The starting design is an 88-residue helical minibinder that lays its first two helices against a four helix bundle protein from Candidatus Uhrbacteria. All structures and changes in binding described here come from computation, not experiment.

Target sequence: MFVEPYKNLLVWQKANELRRMIFQLTQPLEKNHRRLASQMQAAARSVPQNIAEAYKKGQLGTLIQATKVSGGSLEELLEDLEDCQEDGIIDPEKCAAALKNGRNTKYFIDRYLVGLIKKQASGTWKSRWNPK

Starting binder: RRRRRRRRRRRRRALQEELEETLERSQDAEEAYARRHGGGDVDDDLRSQLKQLFDEAAEALVDASDGDEAAFEQAIDLFQQYIDLMER

On helix 1, the binder's Leu23, Ser26, Gln27 and Glu30 gather around the target's Tyr107. Helix 2 runs along the target from Arg111 to Lys119, with Val62 packed in the middle and acidic side chains paired with lysines. At its far end, the binder's Ser65 and Asp66 reach the target's Leu10 and Trp125.

The first design has phenylalanine in place of Gln27, which hydrogen-bonds to the target's Arg103 backbone, and asparagine in place of Asp66, which contacts the target's Trp125 and Arg128. Predicted affinity falls. Phe27 packs on the target's Arg103 and Tyr107 but cannot hydrogen-bond, and Asn66 turns to the target's Tyr55. Either exchange could be the cost.

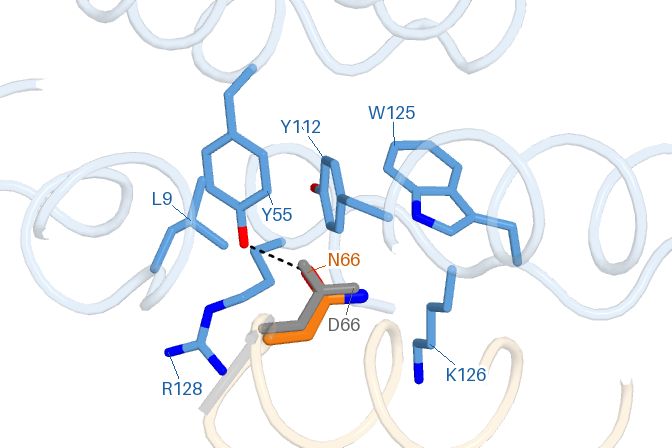
Asparagine in place of Asp66 near the target's Tyr55, Trp125 and Arg128, with the old side chain gray, the new one orange and target residues blue. Only one of the repeated predictions is pictured each time, with dashes for its possible hydrogen bonds; the discussion ignores those that don't recur across predictions.

Next come serine in place of Gln16, which contacts the target's Leu10 and Gln13, and glycine in place of Glu20, which sits near the target's Glu17. Predicted binding is stronger, and this becomes the parent, the design on which further mutations are made. Ser16 keeps the hydrogen bond to Gln13, while Gly20 removes a like-charge pairing, plausibly relieving repulsion.

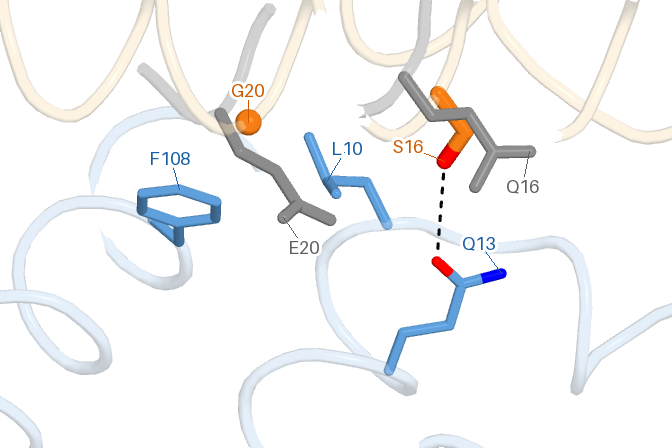
Serine in place of Gln16 and glycine in place of Glu20, with the target's Leu10, Gln13 and Phe108.

Proline in place of Asp66, now bonded to the target's Asn8 and Arg128, is paired with serine in place of Tyr82, which grazes the target's Tyr107. The design is far inferior by the score, with no reliable pose. Proline may distort the helix end, and losing the tyrosine may loosen the binder's fold.

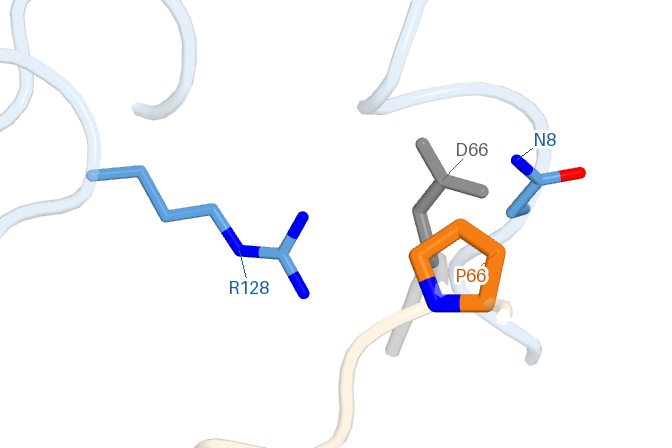
Proline in place of Asp66, with the target's Asn8 and Arg128.

Another design puts tyrosine in place of Leu19, which packs on the target's Leu10, and aspartate in place of Phe72, which brushes the target's Asn8. Predicted affinity falls sharply. Tyr19 still meets Leu10, and Asp72 finds no lasting partner. The contacts explain little, though a charge replacing an aromatic ring could unsettle the binder itself.

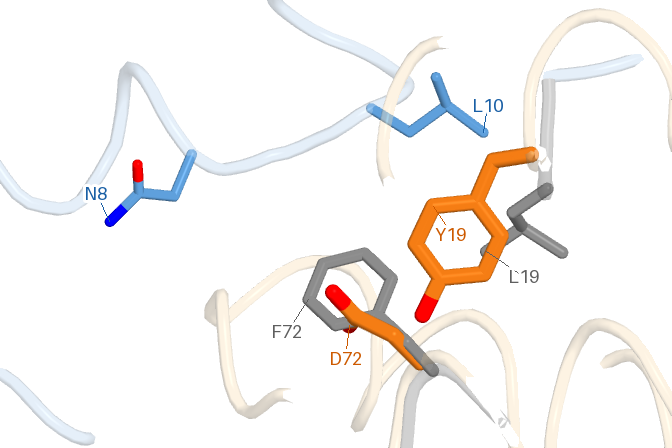
Tyrosine in place of Leu19 and aspartate in place of Phe72, with the target's Asn8 and Leu10.

Alanine goes in place of both Gly20, which is hardly in contact, and Leu23, which packs on the target's Tyr107 and Phe108. The modelled interaction gets weaker. Ala20 gains the target's Leu10, but Ala23 reaches only Phe108, probably leaving the aromatic patch underfilled.

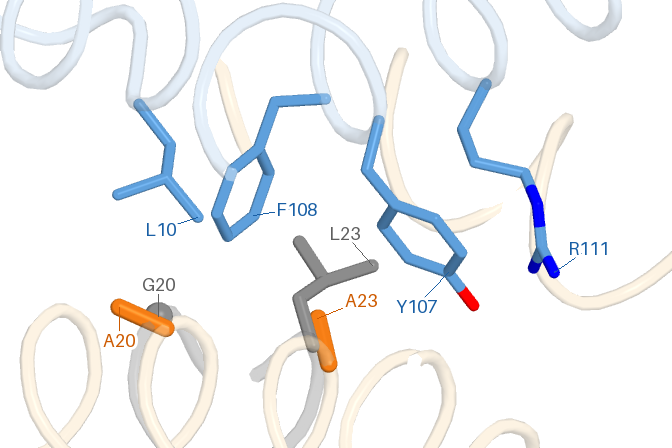
Alanine in place of Leu23 and Gly20, with the target's Leu10, Tyr107 and Phe108.

Then histidine is tried in place of Glu30, which bonds to the target's Tyr107 and Arg111, with glycine in place of Glu59, which packs on the target's Lys118. Predicted binding is weaker. Both new residues merely skim the surface, and removing two acids likely suits this basic face poorly.

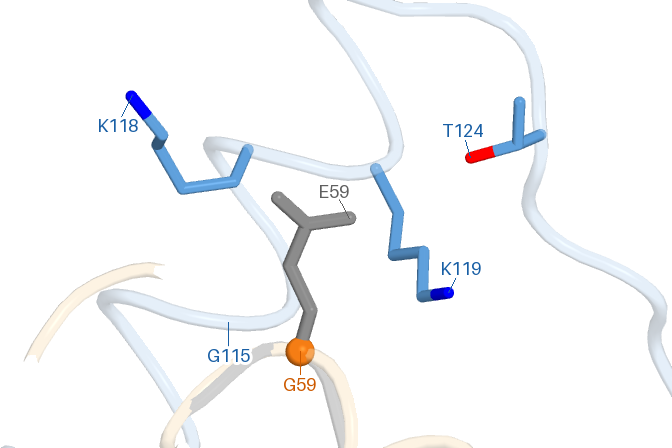
Glycine in place of Glu59, with the target's Gly115, Lys118 and Lys119.

Two neighbors of the target's Lys118 change together: leucine in place of Lys51, a nearby like charge, and aspartate in place of Glu59, which packs against it. Predicted affinity drops steeply. Asp59 gains a salt bridge to the target's Lys119, but Leu51 makes no stable contact and the pose shifts. The binder's Asp55 loses its bridge to Lys118, so the rearrangement may cost more than it gains.

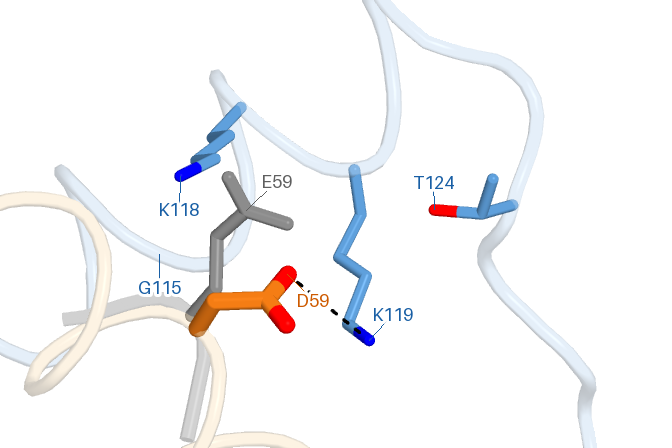
Aspartate in place of Glu59, with the target's Lys118 and Lys119.

The next pair is tryptophan in place of Glu30, partner of the target's Tyr107 and Arg111, and glutamine in place of Asp66, partner of the target's Asn8 and Arg128. This design is inferior by the score. Gln66 reaches the target's Trp125 and Lys126 backbone, but Trp30 settles on nothing. Giving up both salt bridges is a likely cost.

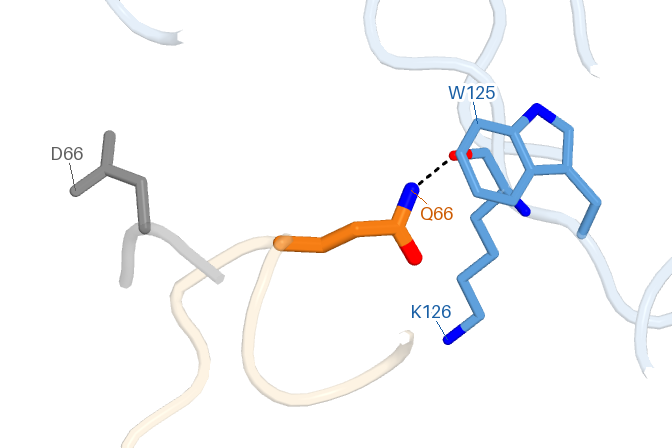
Glutamine in place of Asp66 beside the target's Trp125 and Lys126, with the old binder laid onto the new pose.

Phenylalanine in place of Gln27 and asparagine in place of Asp66 return on the current parent, where the old residues hydrogen-bond to the target's Asn104 and Asn8, respectively. Predicted binding is again weaker. Asn66 finds hydrogen bonds to the target's Tyr55 and Lys126 backbone. Phe27 packs against the target's Arg103, Asn104 and Tyr107, but packing may not make up for an amide.

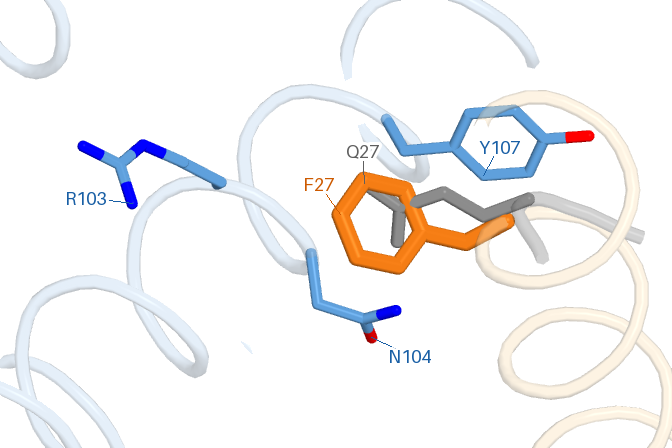
Phenylalanine in place of Gln27, with the target's Arg103, Asn104 and Tyr107.

Tyrosine in place of Leu23 and valine in place of Gln27 alter two residues that pack on the target's Tyr107. The modelled interaction gets much weaker, and no dependable pose emerges. Tyrosine may crowd the patch, while valine is short, nonpolar and less suited to a helix.

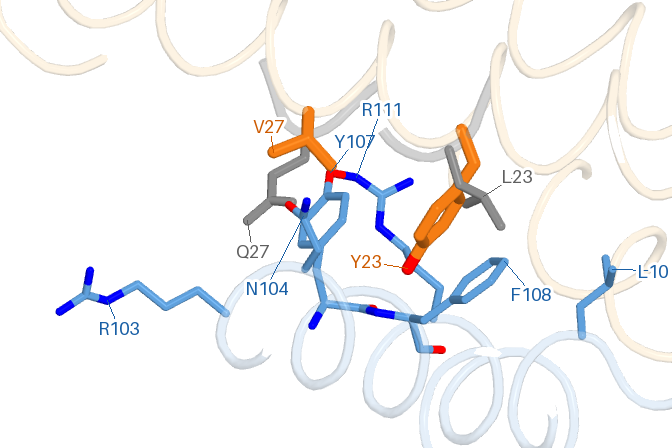
Tyrosine in place of Leu23 and valine in place of Gln27, with the target's Asn104, Tyr107 and Phe108.

Glutamate goes back in place of Gly20, with asparagine in place of Ser65; both old residues touch the target only lightly. Predicted affinity falls. Asn65 hydrogen-bonds to the backbone of the target's Leu10 and Val11, and Glu20 bridges to the target's Lys14. However, Glu20 again lies near the target's Glu17, a repulsion that may outweigh those gains.

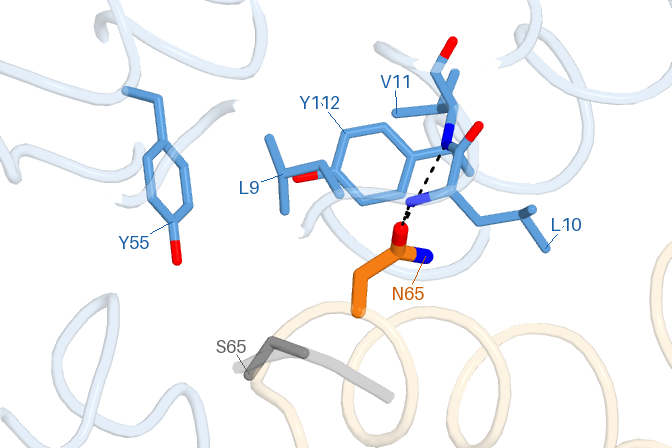
Asparagine in place of Ser65, with the target's Leu9, Leu10, Val11 and Tyr112.

Now threonine stands in place of Gln27, which contacts the target's Asn104 and Tyr107, and asparagine in place of Asp66, which contacts the target's Asn8 and Arg128. Predicted binding is far weaker. Both new residues make only glancing contact, and the binder's Ser26 and Glu30 also lose interactions with Tyr107. Threonine seems too short to support this cluster.

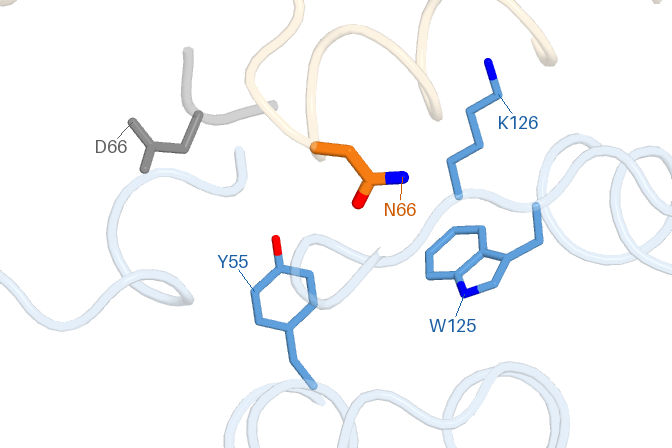
Asparagine in place of Asp66 near the target's Tyr55, Trp125 and Lys126, with the old binder laid onto the new pose.

On helix 2, glutamate in place of Ala58, which packs on the target's Val114, accompanies leucine in place of Glu59, which packs on the target's Lys118. The result is inferior by the score. Glu58 bridges to the target's Arg111 and Lys118, and Leu59 lies along Lys118 and Lys119. The binder's Glu30 loses its own bridge to Arg111, so the new acid may partly just compete for a partner.

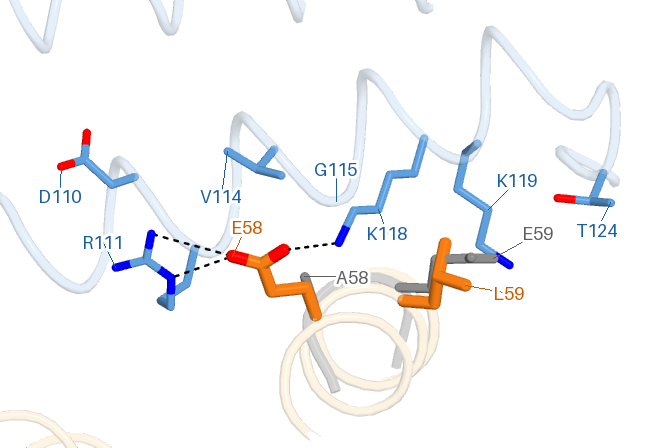
Glutamate in place of Ala58 and leucine in place of Glu59, with the target's Arg111, Val114, Lys118 and Lys119.

Tryptophan in place of Ala58, against the target's Val114, comes with valine in place of Phe72, at the fringe of the target's Asn8. Predicted affinity plunges, and the pose is uncertain. An indole probably cannot fit where the helices approach so closely, though the lost phenylalanine may also matter.

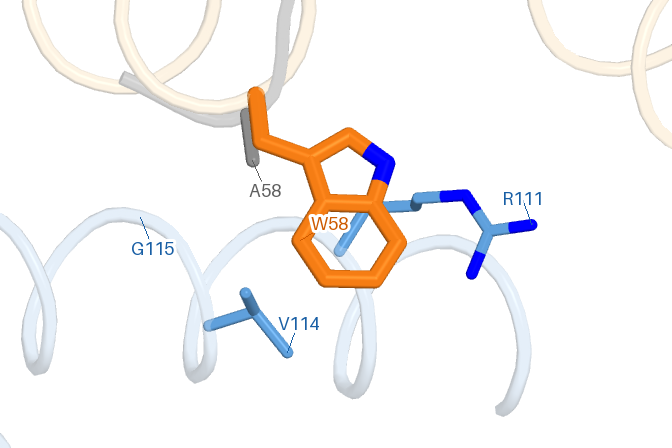
Tryptophan in place of Ala58, with the target's Arg111, Val114 and Gly115.

Threonine in place of Glu24, which contacts the target's Lys14 and Phe108, is combined with asparagine in place of Asp66, which contacts the target's Asn8 and Arg128. The modelled interaction gets stronger, and both mutations pass into the new parent. Thr24 hydrogen-bonds to the target's Asn104, and Asn66 to the target's Lys126 backbone. Asn66 previously came only with replacements of Gln27, which suggests that those were the liability, or that Thr24 supplies the gain.

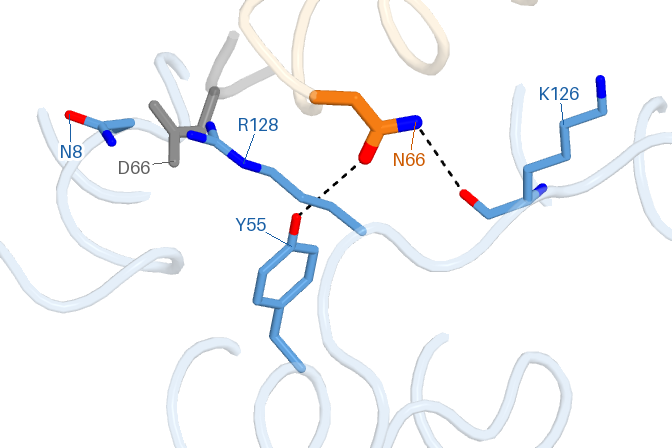
Asparagine in place of Asp66, with the target's Asn8, Lys126 and Arg128.

Near the target's Leu10, isoleucine goes in place of Ser16, which just brushes it, and phenylalanine in place of Leu19, which packs on it. Predicted binding is much weaker. Both new residues pack on Leu10, and Phe19 adds the target's Phe108, so the contacts do not account for the loss.

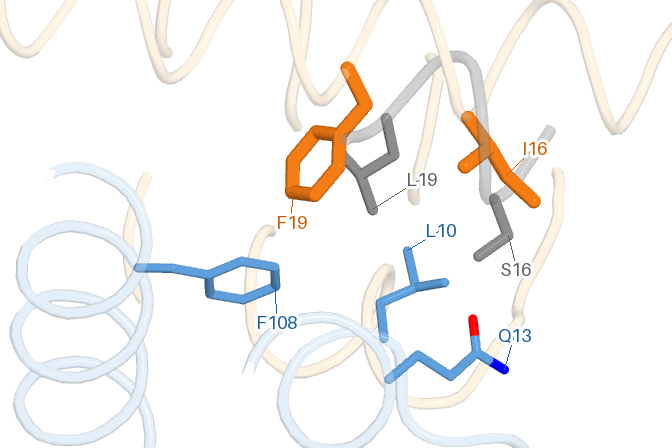
Phenylalanine in place of Leu19 and isoleucine in place of Ser16, with the target's Leu10, Gln13 and Phe108.

Tyrosine in place of Arg9, which has no lasting target contact, joins serine in place of Asp55, which bridges to the target's Lys118. Predicted affinity is essentially unchanged, and the parent stays. Tyr9 packs on the target's Met1, while Ser55 only grazes Lys118. The bridge may be dispensable, or the two effects may cancel.

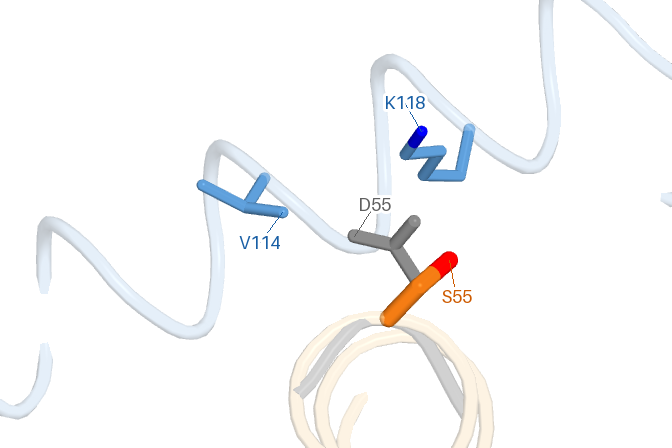
Serine in place of Asp55, with the target's Val114 and Lys118.

Alanine in place of Phe54, which packs on the target's Arg111 and Val114, is paired with glutamine in place of Ser65, which skims the target's Leu9, Tyr55 and Tyr112. Predicted affinity rises, and both are kept. Ala54 gives up most of its contact, but Gln65 packs on the target's Leu9, Leu10 and Tyr112 and hydrogen-bonds to the Leu10 backbone. Its longer reach is a plausible cause, though neither mutation is tested alone.

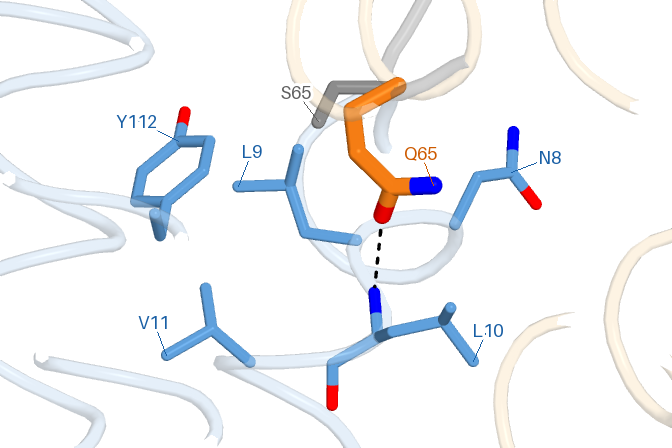
Glutamine in place of Ser65, with the target's Leu9, Leu10 and Tyr112.

That design is the best of the run, carrying Ser16, Gly20, Thr24, Ala54, Gln65 and Asn66. Its interface is confidently modelled, and its predicted binding is far stronger than that of the start.

Final binder: RRRRRRRRRRRRRALSEELGETLTRSQDAEEAYARRHGGGDVDDDLRSQLKQLADEAAEALVDAQNGDEAAFEQAIDLFQQYIDLMER

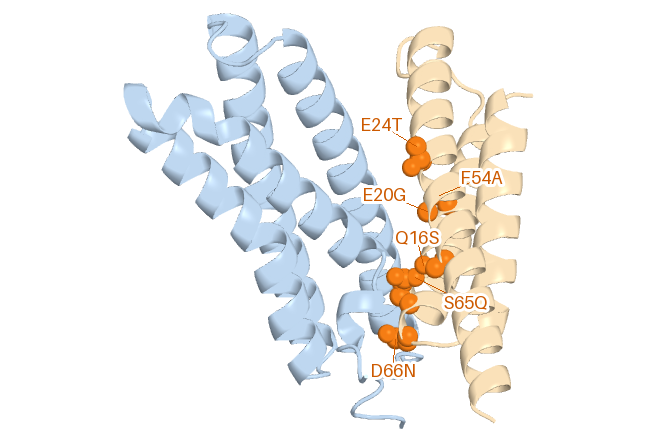
The final complex, with the target pale blue, the binder pale orange and side chains that differ from the start as orange spheres.

Since mutations always came in pairs, the lessons for single positions remain inferences. On binder helix 1, the predictions favor leucines at 19 and 23 against the target's Leu10 and Phe108, and hydrogen-bonding Thr24, Ser26, Gln27 and Glu30 around the target's Asn104 and Tyr107. On helix 2, they favor a small Ala58 against the target's Val114 and glutamate at 59 beside its Lys118. The binder's Val62 and Asp63, never varied, supply central packing and a salt bridge to the target's Lys119. Amides at 65 and 66 suit the target's accessible backbone at Leu10 and Lys126.

The predictions argue against an acid at binder position 20, aromatic rings at 19, 23, 27, 30 or 58, proline at 66, and replacing Gln27 or Phe72. On this target they favor side chains that fit the space and meet a polar partner over added bulk.